# Nanobody edits at the surface of FliT

The target is the flagellar protein FliT from Paucidesulfovibrio, possibly just one domain of it.

Target sequence: MSSALELLEQATCTAQEEMRLLREGDLDGAAELARRREFLVAESWRLRDESVEKRMLEALQRLQDLHQGIVGEARRQREDVRQELQQLQGKRKRSVAYGSQRRHPGAGMPRFVNRMG

Starting nanobody, numbered sequentially along the chain: QVQLVESGGGLVQAGGSLRLSCAASGFTPGGYIEYWYRQAPGKEREWVAAISSDGVYKRYADSVKGRFTISRDNAKNTVYLQMNSLKPEDTAVYYCNVVIFGPGGLIDEYWGQGTQVTVSA

This is the structural model for those sequences.
């Protein structure tokens, strides 16, 4: 098996795990895998040869489909976090006997949304 | 349109140093890898170094490890190749190359025009 095809298989597995992490809300883990995927794809292209070109193009097409799904999921995750923060900000605006919460970003919201680009 | 412009080449004595730059314009967002290649007269173009878009992953050809360093300044969309301890064997036209994972599963690949590096004995 050529090194280029092996790297694309690794990129495909990485993309699938990246999507799983996104769906679980692990945005930092997904971002790490996105960087690994980018590197694997580019290295497979550098190591390409004519004997495997057709199979590489087929694998790259599958990776592009996965990539589009990843972009969509990352966008949905950012929107879900934004809406959740708005709901918590509404609850925090109500006065309580002991004063308002201090030093957000949200004492009860430790998670930040990573941008996926 | 993405355009790549290399600069920093020239004539230098063996043991000397040069710093090459690859300035990108018409920047394409998303993941991409920048490569340096070189081509000596009568020889095939060969890979020299690679750097990822965030600078985390760097790779070097065995022939340049320990002598060349790749880096990037994303605010300027510029990648650098610091070449130290230059040898006559490093004489070549140096090209920057950008590989972008494009729409429809296509790889978009861009090349600069190259910059000459000549190392005299």
């Amino acid at each position: 098996m050529s090194s280029a095809l092996e790297l694309l298989e690794q990129a495909t597995c990485t993309a699938q795990e990246e999507m799983r992490l996104l769906r679980e809300g692990d945005l930092d883990g997904a971002a790490e895998l996105a960087r690994r995927r980018e590197f694997l794809v580019a290295e497979s292209w550098r190591l390409r040869d004519e004997s495997v070109e057709k199979r590489m193009l087929e694998a790259l097409q599958r990776l592009q489909d996965l990539h589009q799904g990843i972009v969509g999921e990352a966008r949905r995750q950012r929107e879900d976090v934004r809406q959740e923060l708005q709901q918590l900000q509404g609850k925090r605006k109500r006065s309580v006997a002991y004063g308002s919460q201090r030093r957000h970003p949200g004492a009860g919201m430790p998670r930040f949304v990573n941008r996926m680009g | 349109q993405v355009q790549l412009v290399e600069s920093g080449g020239g004539l230098v004595q063996a043991g000397g140093s040069l710093r090459l730059s690859c300035a990108a314009s018409g920047f394409t967002p998303g993941g991409y890898i920048e490569y340096w290649y070189r081509q000596a007269p009568g020889k095939e173009r060969e890979w020299v170094a690679a750097i990822s878009s965030d600078g985390v992953y760097k790779r070097y050809a065995d022939s340049v490890k320990g002598r060349f360093t790749i880096s990037r300044d994303n605010a300027k969309n510029t990648v650098y190749l610091q070449m130290n301890s230059l040898k006559p064997e490093d004489t070549a036209v140096y090209y920057c190359n950008v590989v972008i994972f494009g729409p429809g599963g296509l790889i978009d690949e861009y090349w600069g025009q190259g910059t000459q590096v000549t190392v005299s004995a």

All structures and binding outcomes here come from computation, and none has been measured.

## CDR2 and CDR3

The first mutant is S53N+Y57T+G102T. The binder's Tyr57 packs against target Arg35, Arg36 and Phe39, while Ser53 and Gly102 graze target Glu38 and Gln64, respectively. The change is predicted to hurt binding. No reliable pose emerges, so the new contacts are unknown, though threonine may cover too little of Tyr57's patch.

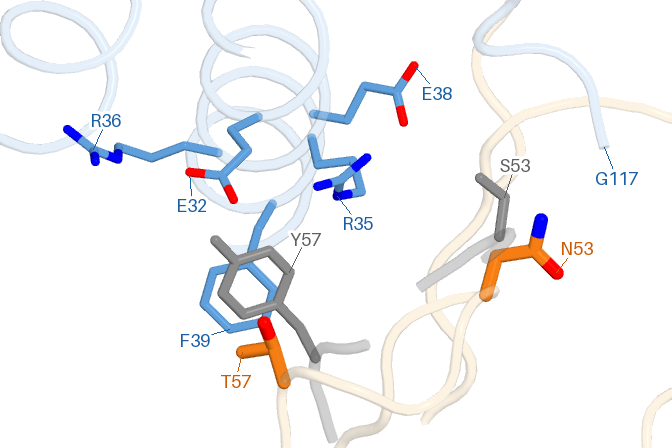
Y57T and S53N near target Arg35, Arg36, Glu38 and Phe39, with old side chains gray, new ones orange and target residues blue. Here and below, any dashes link polar atoms that lie close in one sampled model; the text counts only contacts that most of the models share.

Next is R59N+G105K+E109P. Binder Arg59 rests on target Phe39, Gly105 brushes target Leu60, Gln61 and Gln64, and Glu109 forms a salt bridge with target Arg48. For this variant, predicted affinity declines, and its placement is uncertain. Losing the salt bridge is one of several possible causes.

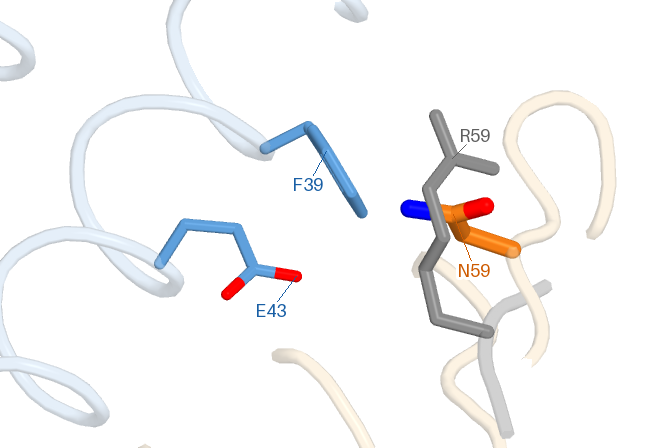
R59N beside target Phe39 and Glu43.

## CDR3 around target Trp45 and Gln64

G104M+E109Y replaces a glycine that skims target Gln61 and Gln64, along with the glutamate paired with target Arg48. With both edits in place, modelled binding falls, without a dependable pose. Tyrosine cannot supply the negative charge, and methionine may crowd the loop.

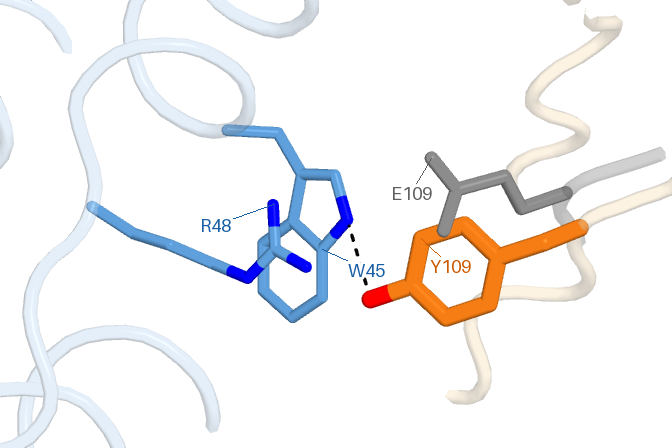
E109Y with target Trp45 and Arg48.

V99I adds one carbon to a binder side chain that packs on target Trp45. The edit hurts predicted binding and leaves the pose unresolved. Since the chemistry hardly changes, I suspect there is little spare room against that ring.

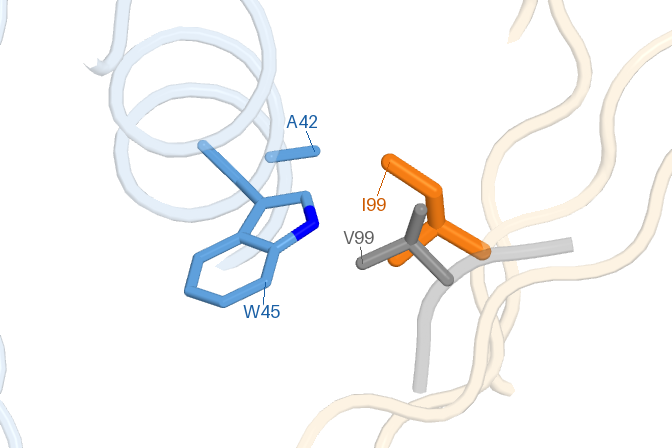
V99I next to target Ala42 and Trp45.

G102Y+E109D alters the glycine near target Gln64 and shortens the acid that reaches target Arg48. Computed affinity declines sharply, and no convincing complex forms. Aspartate keeps the charge but may fall short, or the loop may not accommodate tyrosine at 102.

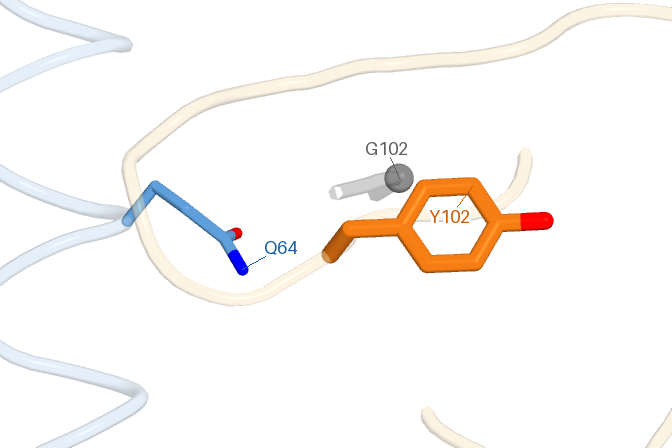
G102Y near target Gln64, with the variant overlaid on the earlier design's pose.

I107P changes a binder residue lying against target Trp45 and Leu60. With proline in place, predicted binding rises, and this mutant becomes the current lead. The pose shifts, and Pro107 keeps the Trp45 contact but gives up Leu60. Proline rings often sit well on aromatic faces, and a stiffer backbone could also help hold CDR3 in shape.

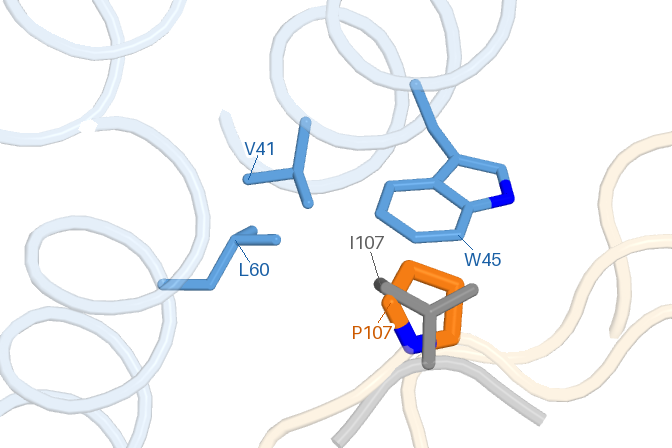
I107P among target Val41, Trp45 and Leu60.

## Target Phe39 and the surrounding face

In the current lead, binder Arg59 both packs on target Phe39 and forms a salt bridge with target Glu43. R59F changes only this residue, and is predicted to hurt binding badly. There is no trustworthy pose, but the likely lesson is that a ring cannot replace arginine's combination of reach and positive charge.

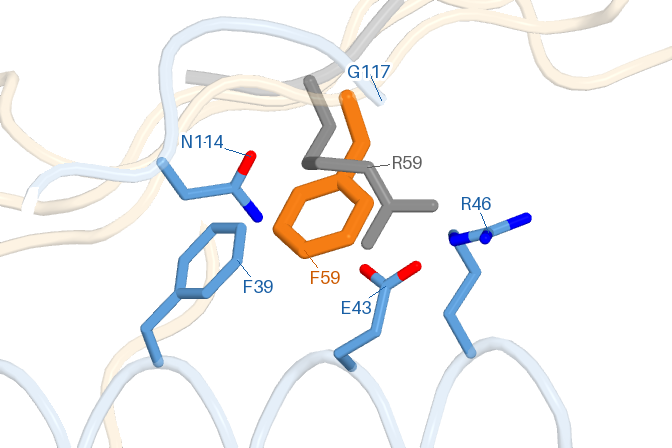
R59F with target Phe39, Glu43 and Arg46.

Y35K+V56W+F101Y involves all three binding loops. Binder Tyr35 hydrogen-bonds to the backbone of target Ala42 and Glu43 and to the Glu43 side chain, and packs on Glu43 and Arg46. Val56 has no steady contact, and Phe101 touches target Val41. Predicted affinity drops steeply, with no settled pose. Losing Tyr35's hydrogen bonds is a plausible cause, as is bringing a hydroxyl into the nonpolar contact at 101.

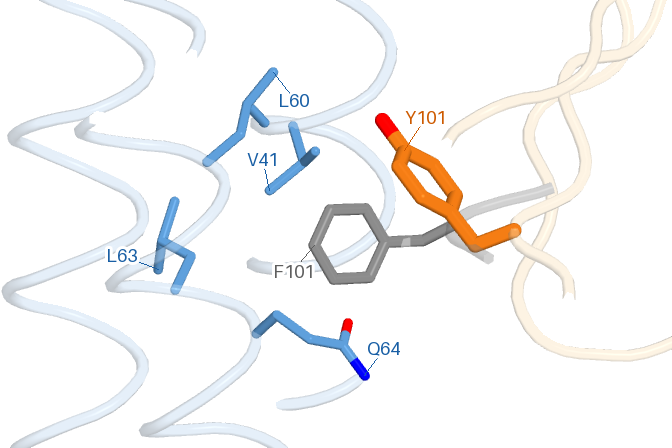
F101Y near target Val41, Leu60 and Gln64, with the variant superimposed on the earlier pose.

R59W+G105F+E109Y installs three aromatics. Binder Arg59 contacts target Phe39 and Glu43, Gly105 grazes target Gln64, and Glu109 pairs with target Arg48 while packing on and hydrogen-bonding to Trp45. With these edits, modelled binding falls a long way. The nanobody cannot be placed reliably, perhaps because two salt bridges are removed at once.

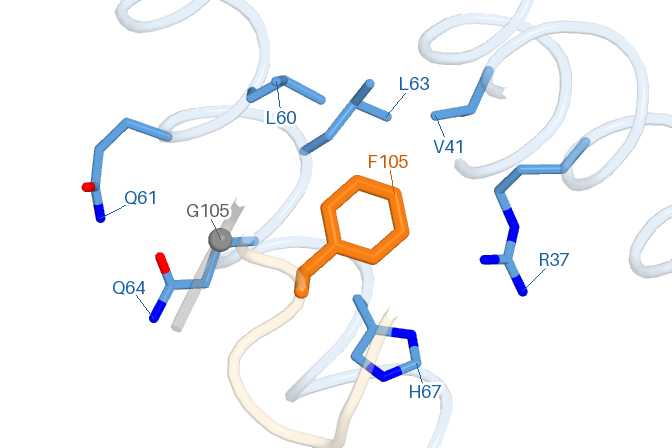
G105F near target Leu60, Gln61, Gln64 and His67.

Y57H puts a smaller ring where the binder's tyrosine covers target Arg35, Arg36 and Phe39. The edit hurts predicted binding severely, and the pose is indeterminate. Histidine may lose packing area while offering the arginines no complementary charge.

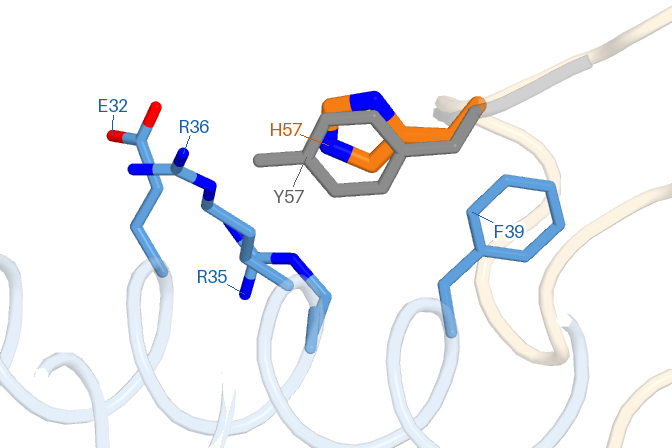
Y57H by target Arg35, Arg36 and Phe39, with the variant laid over the earlier pose.

I33L+Y57R+R59N changes three binder residues around target Phe39. Ile33 also touches target Glu38 and Ala42, Tyr57 the two arginines, and Arg59 Glu43. For this variant, computed affinity declines heavily, again without a credible pose. Arg57 could be repelled by the target's arginines, and Asn59 cannot keep the salt bridge.

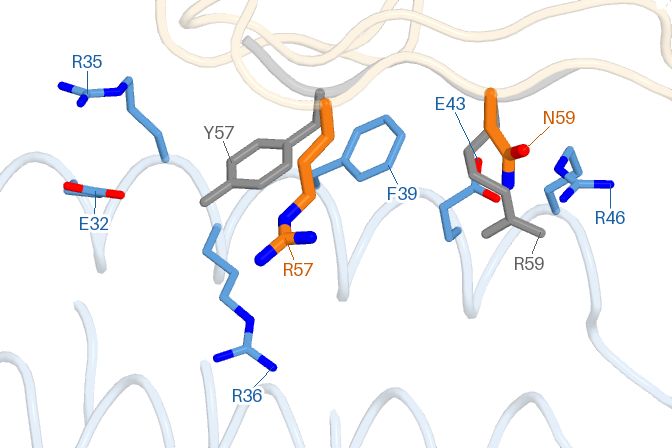
Y57R and R59N near target Arg35, Arg36, Phe39 and Glu43, with the variant mapped onto the earlier pose.

S53R+Y57Q replaces the binder serine that now hydrogen-bonds to target Glu38, plus the tyrosine on target Arg35, Arg36 and Phe39. With the pair in place, predicted binding falls markedly. No clear pose explains why, though arginine may be too bulky for the serine's spot.

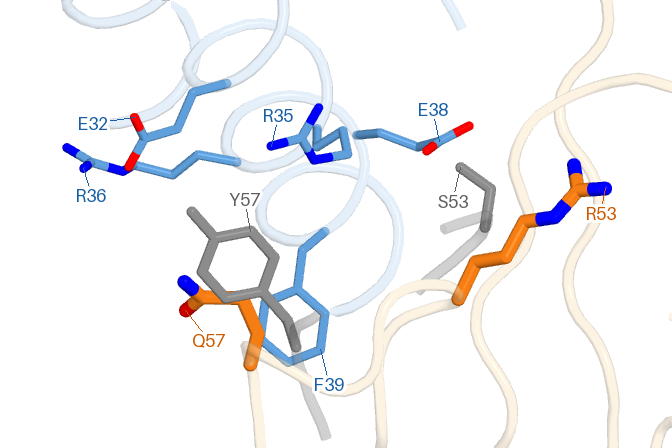
Y57Q and S53R near target Arg35, Arg36, Glu38 and Phe39.

## From target Arg35 across to Leu57

Y57E+L106F edits that same tyrosine and a CDR3 leucine resting on target Leu57. The change helps predicted binding, so both edits join Pro107 in the current lead. Glu57 packs on target Arg35 and Phe39, while Phe106 reaches target Leu57 and Leu60. As the pose shifts, binder Tyr37 gains a hydrogen bond to target Arg46, and Tyr35 loses its bonds to the target backbone.

Unlike the other replacements at 57, glutamate is negative, which may suit the nearby arginines even though no salt bridge appears. The larger nonpolar contact at 106 could equally explain the gain.

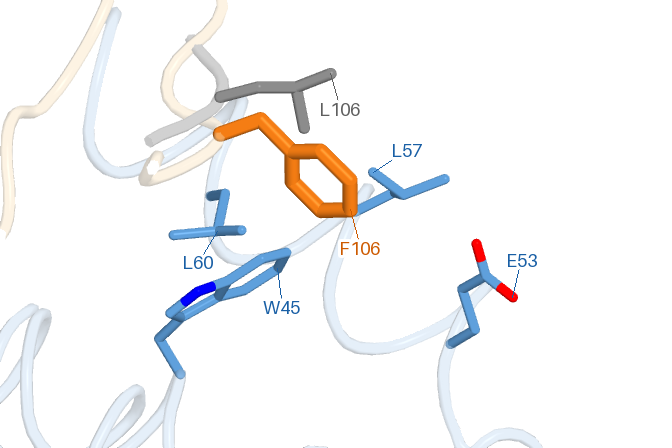
L106F with target Trp45, Leu57 and Leu60.

In G30S+V56G+E109S, binder Gly30 has no steady contact, Val56 now packs on target Arg35, and Glu109 now pairs with target Arg46. Predicted affinity declines. None of the three new residues holds a lasting contact, and the pose moves, separating binder Tyr37 from target Arg46. Shortening two contacting side chains probably costs more than the rearrangement recovers.

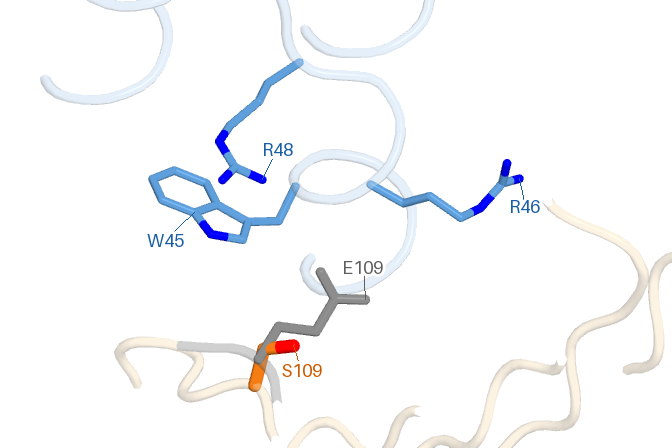
E109S near target Trp45, Arg46 and Arg48.

I33T+P103G+G105V starts from binder Ile33 on target Glu38 and Phe39, Pro103 without a steady partner, and Gly105 brushing target Leu60 and Gln64. With these edits, modelled binding rises, and all three carry into the current lead. Thr33 hydrogen-bonds to target Glu38, including through backbone, and packs on Phe39 and Ala42. Val105 meets target Leu57, while Gly103 only grazes Gln64.

The pose shifts again, restoring binder Tyr35's bonds to the target backbone but losing Tyr37's to Arg46. Threonine plausibly suits this partly polar site because it keeps isoleucine's branching and adds a hydroxyl, although no edit is tested alone.

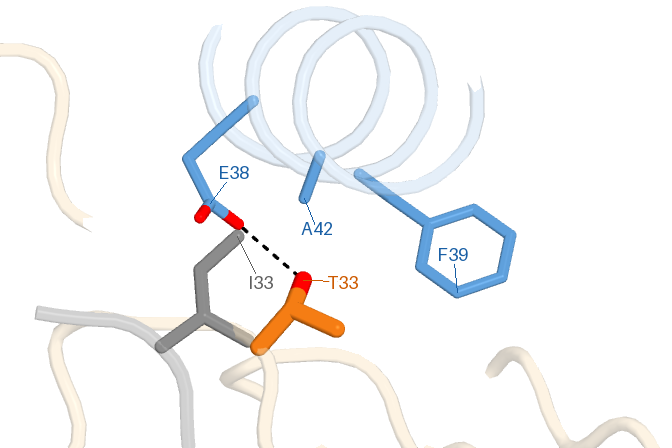
I33T against target Glu38, Phe39 and Ala42.

S52Y+F101L+G103L changes binder Ser52 on target Phe39, Phe101 on target Val41, Trp45 and Leu60, and Gly103 near target Gln64. The combination is predicted to hurt binding. Tyr52 touches target Arg35, Glu38 and Phe39 and hydrogen-bonds to Glu38, and Leu103 makes a backbone hydrogen bond with target His67. However, Leu101 reaches only target Glu38 and Val41, and in the shifted pose binder Thr33 loses its bonds to Glu38. Those losses seem to outweigh the new contacts.

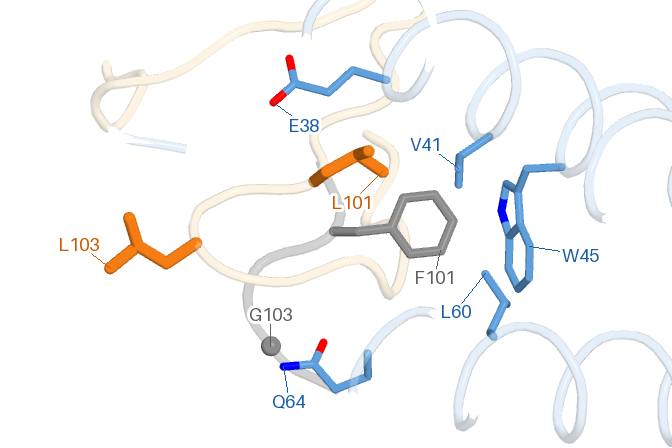
F101L and G103L near target Glu38, Val41, Trp45, Leu60 and Gln64.

## What FliT wants from a binder

The best design overall is I33T+Y57E+P103G+G105V+L106F+I107P. It is predicted to bind far better than the start, with a confidently modelled interface.

Final sequence: QVQLVESGGGLVQAGGSLRLSCAASGFTPGGYTEYWYRQAPGKEREWVAAISSDGVEKRYADSVKGRFTISRDNAKNTVYLQMNSLKPEDTAVYYCNVVIFGGGVFPDEYWGQGTQVTVSA

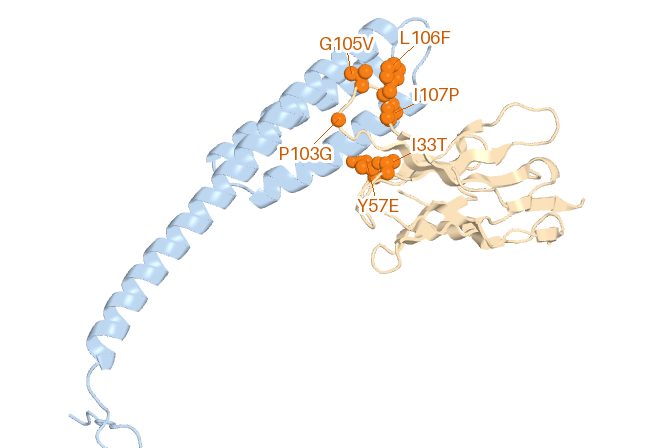
The final complex, with the target pale blue, the binder pale orange and side chains that differ from the start as orange spheres.

The predictions favor nonpolar CDR3 side chains over target Val41, Trp45, Leu57 and Leu60. That means a compact Val99 and Pro107 against Trp45, an aromatic Phe101 spanning the patch, and Val105 and Phe106 on Leu57.

Along target Arg35 to Arg46, they favor polar groups that also pack. Binder Thr33 bonds to Glu38, Tyr35 to Ala42 and Glu43, and Asp54 forms a salt bridge with Arg35. Binder Ser52, Glu57 and Arg59 surround Phe39, and framework Trp47 rests on Arg46.

The clearest edits to avoid are V99I, R59F and Y57H, each unfavorable alone in the models. Keeping binder Glu109, which ends up hydrogen-bonded to target Trp45, also looks prudent, as does keeping Gly102. Every mutant that replaces either is predicted to bind less well, but each carries other edits too.